Antibody Fv variants against a bacterial HTH arsR-type domain-containing protein

The starting design is an antibody Fv that has no reliably predicted position on its target, a bacterial HTH arsR-type domain-containing protein. All structures and binding outcomes here are computational estimates, and none has been measured.

Target sequence: MPPRTYHHPDTDEIAIPRVLFALSEPLRLNMVRMLAEQGETDSIDLGPELPRSTLTHHTSLLRESGVVFVRAEGRKCMIRLREDDLEARFPGLLGTVLTGYESAADDRGEADA

Starting design: VH: QVQLQQSGPRLVRPSQTLSLTCAISGDSINISLYAWSWIRQSPSRGLEWLGRTSPTRSGRNDYAVSVKSRITVNPDTSRNQFTLQLNSVTPEDTALYYCARISKSTNVIDIWGQGTLVTVSS VL: QSALTQPASVSGSPGQSITISCTGTSSDIGGNNYVSWYQQHPDKAPKVLLREVSTRPSGVSSRFSGSKSGNTASLTISGLQAEDQADYHCSSEDSSKRFVFGGGTKLTVL

Residues marked heavy or light belong to the antibody, numbered sequentially along each chain rather than by an antibody scheme. Each design makes one change to the working design, the best so far, and is compared with it.

The first design makes the heavy L33V change in CDR-H1, and predicted affinity decreases. Valine is shorter than leucine and branches nearer the backbone, but neither version has a dependable placement on the target, so contacts cannot explain the loss. Heavy Leu33 stays.

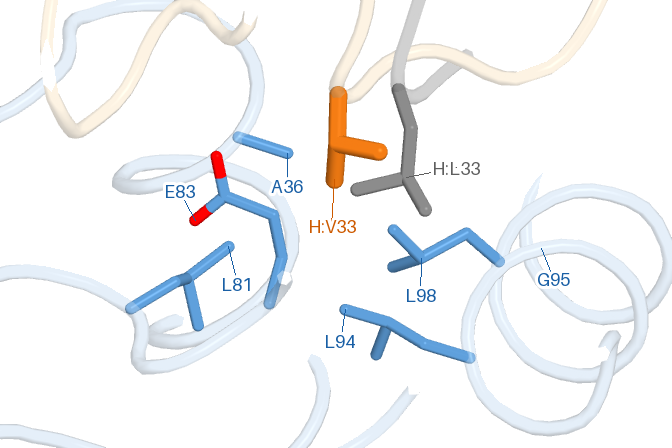
Heavy L33V, with the old side chain in gray, the new one in orange, and target Ala36, Leu81, Glu83, Leu94, Gly95 and Leu98 in blue. Dashes in these pictures mark polar contacts in a single prediction; some don't hold up in repeat predictions, and the text doesn't count them.

With heavy I31L, also in CDR-H1, the antibody is predicted to bind worse. The change moves a branch along a hydrophobic side chain without altering its size. The complex is uncertain before and after, which leaves the cause open, and heavy Ile31 is retained.

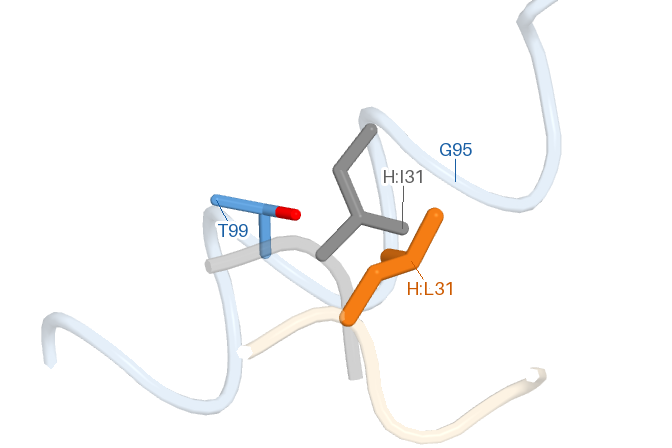
Heavy I31L, shown with target Gly95 and Thr99.

In CDR-H3, heavy S105T lowers predicted affinity. Threonine keeps the hydroxyl and adds a methyl group, but there is still no trustworthy arrangement in which to judge that extra bulk. The starting design remains the working design.

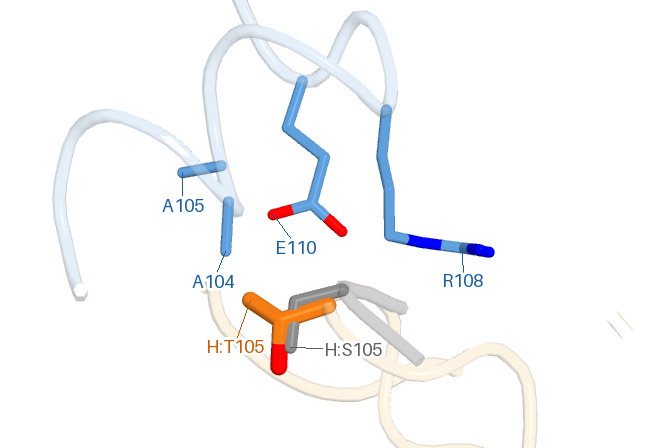
Heavy S105T, with the old antibody laid onto the new pose beside target Ala104, Ala105, Arg108 and Glu110.

Heavy S103R changes the same loop, and predicted affinity rises sharply. Where the serine version has no settled position, heavy Arg103 rests against target Glu83 and forms salt bridges with both Glu83 and Asp84. A long, positively charged side chain suits these adjacent carboxylates and probably anchors the antibody. This becomes the working design.

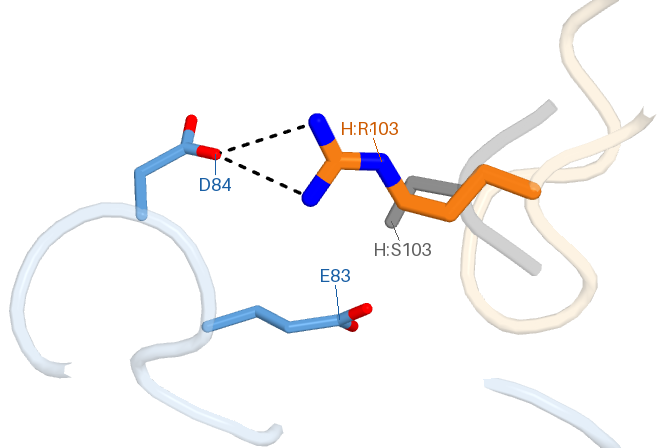
Heavy S103R, shown with target Glu83 and Asp84.

Back in CDR-H1, heavy I31Q leaves predicted affinity about the same. Isoleucine only grazes target Gly95 and Thr99, whereas glutamine lies against Gly95 and hydrogen-bonds to Thr99. The new bond may only repay the cost of taking a polar group out of water. The change is not kept.

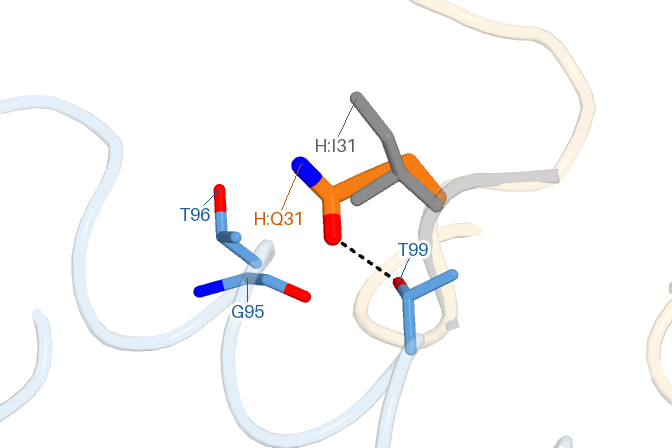
Heavy I31Q, shown with target Gly95, Thr96 and Thr99.

The design with heavy K104L in CDR-H3 is predicted to bind about as well as the working design. Leucine keeps lysine's packing against target Glu37 but loses the salt bridge. Meanwhile, heavy Thr56 gains a hydrogen bond to target Glu37, and heavy Arg57 gains contact with target Arg33 and a backbone hydrogen bond to target Glu102. These may offset the lost charge pair. Heavy Lys104 stays.

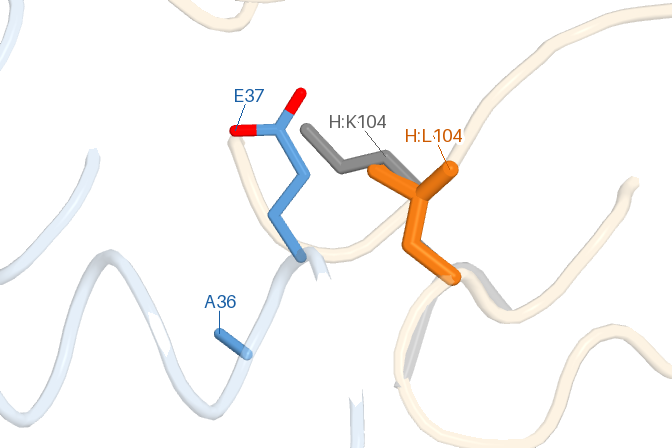
Heavy K104L, shown with target Ala36 and Glu37.

After heavy N30S in CDR-H1, predicted affinity is essentially unchanged. Asparagine and serine each just brush target Thr99, so the choice between these small polar residues seems to matter little. Heavy Asn30 is retained.

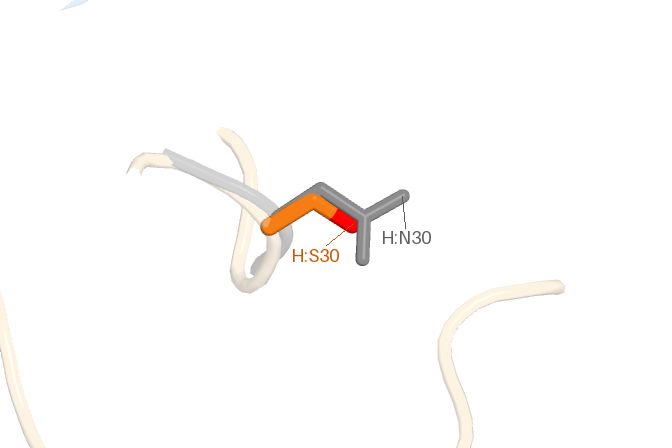
Heavy N30S, with no target residue close enough to draw.

Heavy T106V in CDR-H3 increases predicted affinity. Neither residue makes a lasting contact with the target, although heavy Thr56 now packs against target Glu102. Replacing a hydroxyl with a methyl group preserves the branched shape and might alter how the loops settle, but direct contacts do not explain the gain. The change joins heavy S103R in the working design.

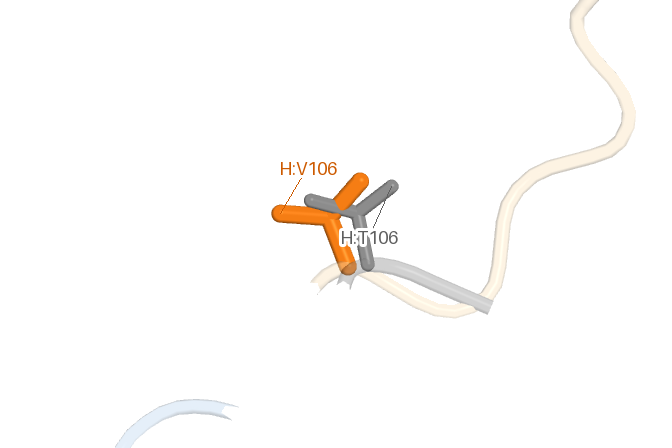
Heavy T106V, with no target residue near enough to show.

In CDR-H2, heavy R57N makes little difference to predicted affinity. Arginine lies against target Asp106 and forms salt bridges with Asp106 and Asp112, while asparagine only skims target Glu102 and Asp106. These bridges lie near the end of the target chain, where mobility and exposure to water may make them worth little. Heavy Arg57 stays.

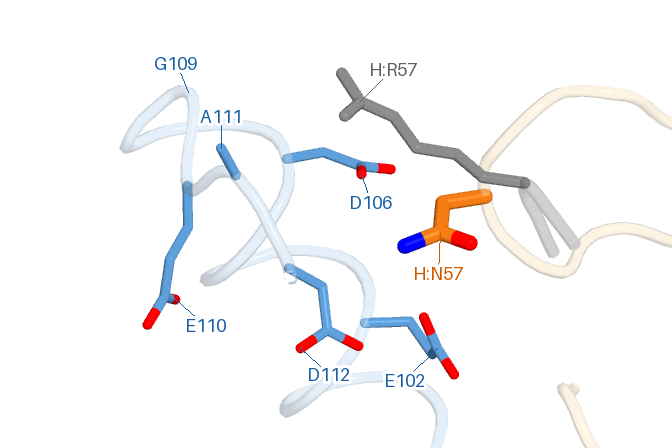
Heavy R57N, shown with target residues including Glu102, Asp106, Glu110 and Asp112.

With heavy R103A in CDR-H3, predicted affinity falls steeply. Arginine's packing and its salt bridges to target Glu83 and Asp84 disappear, and the short, neutral alanine holds no contact in their place. Heavy Thr56 also replaces heavy Lys104 in packing against target Glu37. The loss supports an anchoring role for heavy Arg103, which is kept.

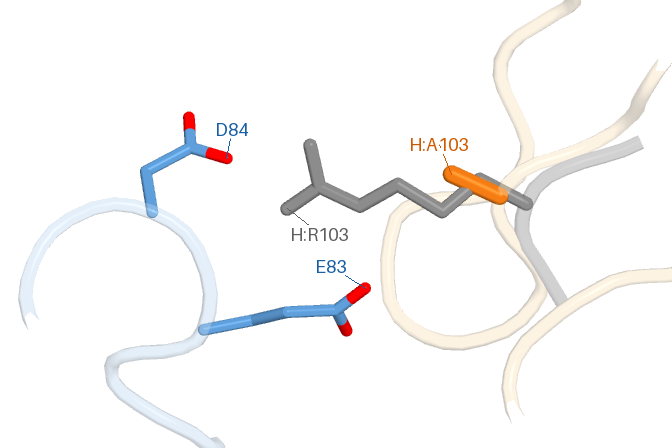
Heavy R103A, shown with target Glu83 and Asp84.

The heavy G59N change in CDR-H2 leaves predicted affinity roughly level. Glycine has a glancing contact with target Glu37, and asparagine has no persistent contact. Packing against that glutamate again passes from heavy Lys104 to heavy Thr56, suggesting that this exchange costs little in itself. Heavy Gly59 remains.

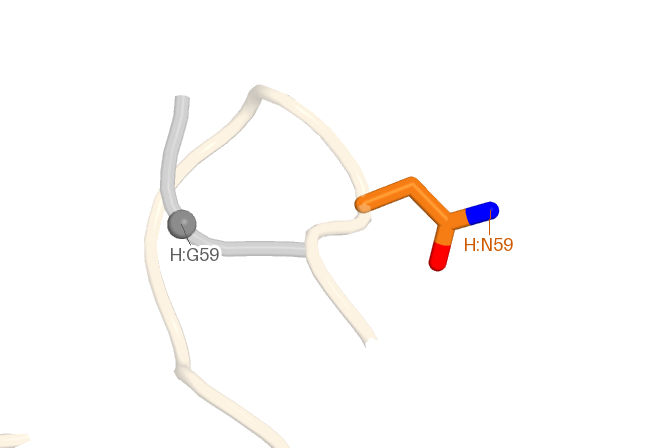
Heavy G59N, with the old antibody laid onto the new pose and no target residue close enough to draw.

The design carrying heavy R103Y in CDR-H3 is predicted to bind far worse. The salt bridges to target Glu83 and Asp84 are lost, and the antibody can no longer be placed reliably. Tyrosine is large but neutral, so together with the serine and alanine results this suggests that the site needs positive charge as well as reach. Heavy Arg103 stays.

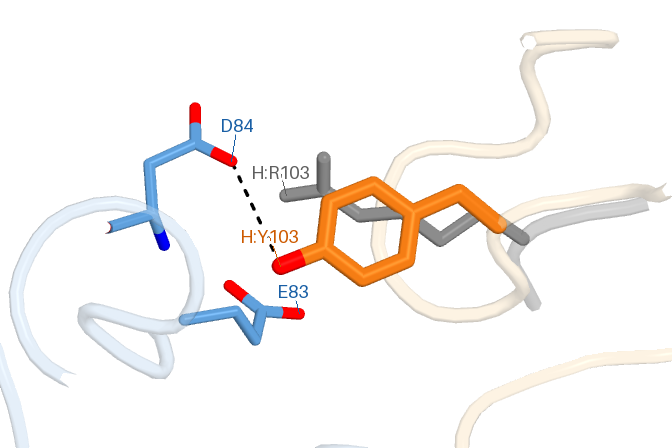
Heavy R103Y, shown with target Glu83 and Asp84.

Heavy S32D in CDR-H1 decreases predicted affinity. Aspartate retains serine's backbone hydrogen bond to target Thr99 and adds packing against target Leu98 and Glu102. It also brings a negative charge close to target Glu37 and Glu102, and repulsion probably outweighs the added contact. The change is dropped.

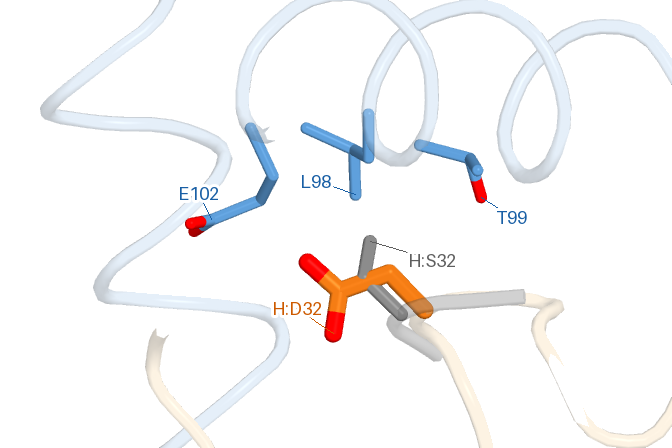
Heavy S32D, shown with target Leu98, Thr99 and Glu102.

At the same position, heavy S32P raises predicted affinity. Serine's backbone hydrogen bond to target Thr99 gives way to a proline ring nestled against target Leu98, Thr99 and Glu102, while heavy Arg57 stops packing against target Asp106. Proline reaches much the same helical patch as aspartate without the charge, which may explain the gain, and it may also stiffen the loop. The change enters the working design.

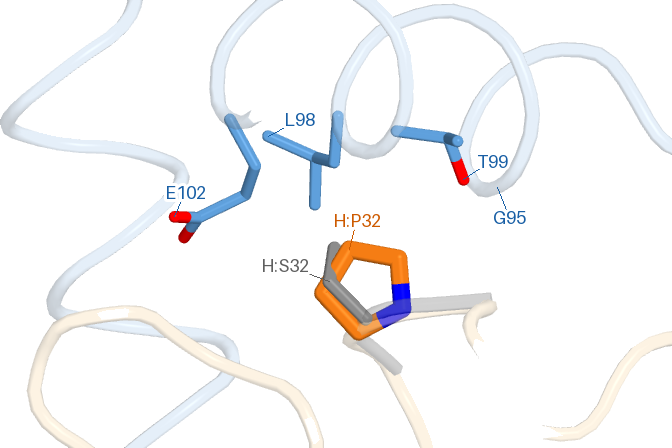
Heavy S32P, shown with target Gly95, Leu98, Thr99 and Glu102.

With heavy S58Q in CDR-H2, predicted affinity holds about steady. Serine sits against target Asp112, whereas the longer glutamine hydrogen-bonds to target Arg33. One contact appears to replace another of similar value, and heavy Ser58 is retained.

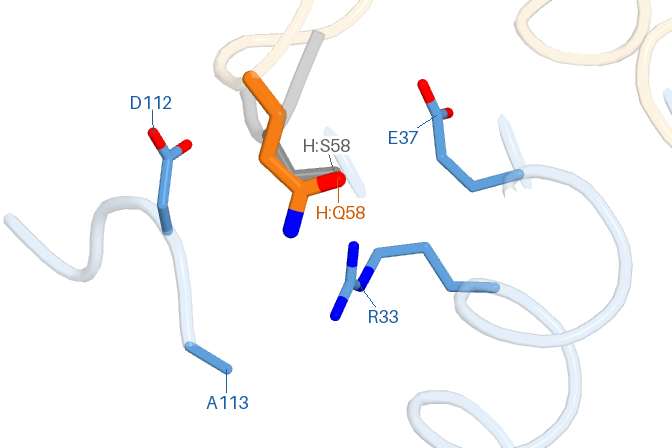
Heavy S58Q, shown with target Arg33, Glu37, Asp112 and Ala113.

The best design overall carries heavy S32P, S103R and T106V. It is predicted to bind far better than the starting design, and its interface is modelled with confidence.

Final design: VH: QVQLQQSGPRLVRPSQTLSLTCAISGDSINIPLYAWSWIRQSPSRGLEWLGRTSPTRSGRNDYAVSVKSRITVNPDTSRNQFTLQLNSVTPEDTALYYCARIRKSVNVIDIWGQGTLVTVSS VL: QSALTQPASVSGSPGQSITISCTGTSSDIGGNNYVSWYQQHPDKAPKVLLREVSTRPSGVSSRFSGSKSGNTASLTISGLQAEDQADYHCSSEDSSKRFVFGGGTKLTVL

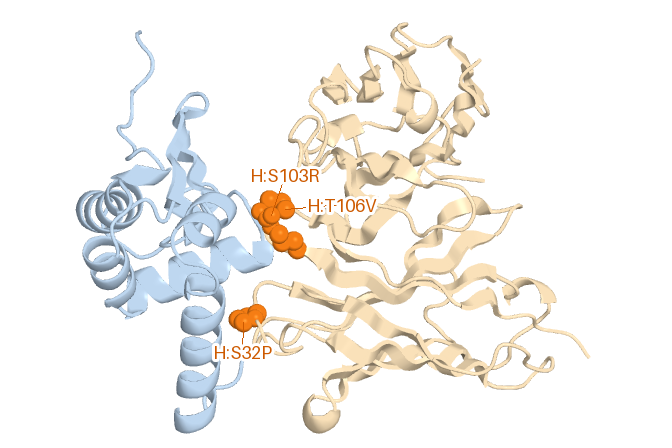
The whole final complex, with the target in pale blue, the antibody in pale orange, and the side chains changed by heavy S32P, S103R and T106V as orange spheres.

The predictions favor a binder that meets this acidic surface with well-placed positive charge. Heavy Arg103, paired with target Glu83 and Asp84, matters most among the positions tested, and light Arg51 in the framework adds a further salt bridge to target Asp84. Other charge pairs appear less important. Heavy Lys104 pairs with target Glu37 and heavy Arg57 with target Asp112, yet each accepts a neutral replacement with little change in predicted affinity.

Nonpolar side chains in CDR-H1 cover a target helix, with heavy Pro32 against target Leu98, Thr99 and Glu102, and heavy Leu33 against target Leu94 and Gly95. Polar residues complete the interface. Heavy Ser105 packs against target Ala36, shares a backbone hydrogen bond with it, and hydrogen-bonds to target Glu83. Heavy Thr56 hydrogen-bonds to target Glu37, and light Tyr34 to the backbone of target Glu40. Valine is favored over threonine at heavy position 106, apparently indirectly, while heavy positions 30, 58 and 59 tolerate the changes tried.

The predictions argue most strongly against replacing heavy Arg103 with a neutral residue, whether small or bulky, and they also disfavor a negative charge at heavy position 32. Heavy L33V, I31L and S105T lower predicted affinity too, though these are less certain guides because they are tested only where the antibody's position is unresolved.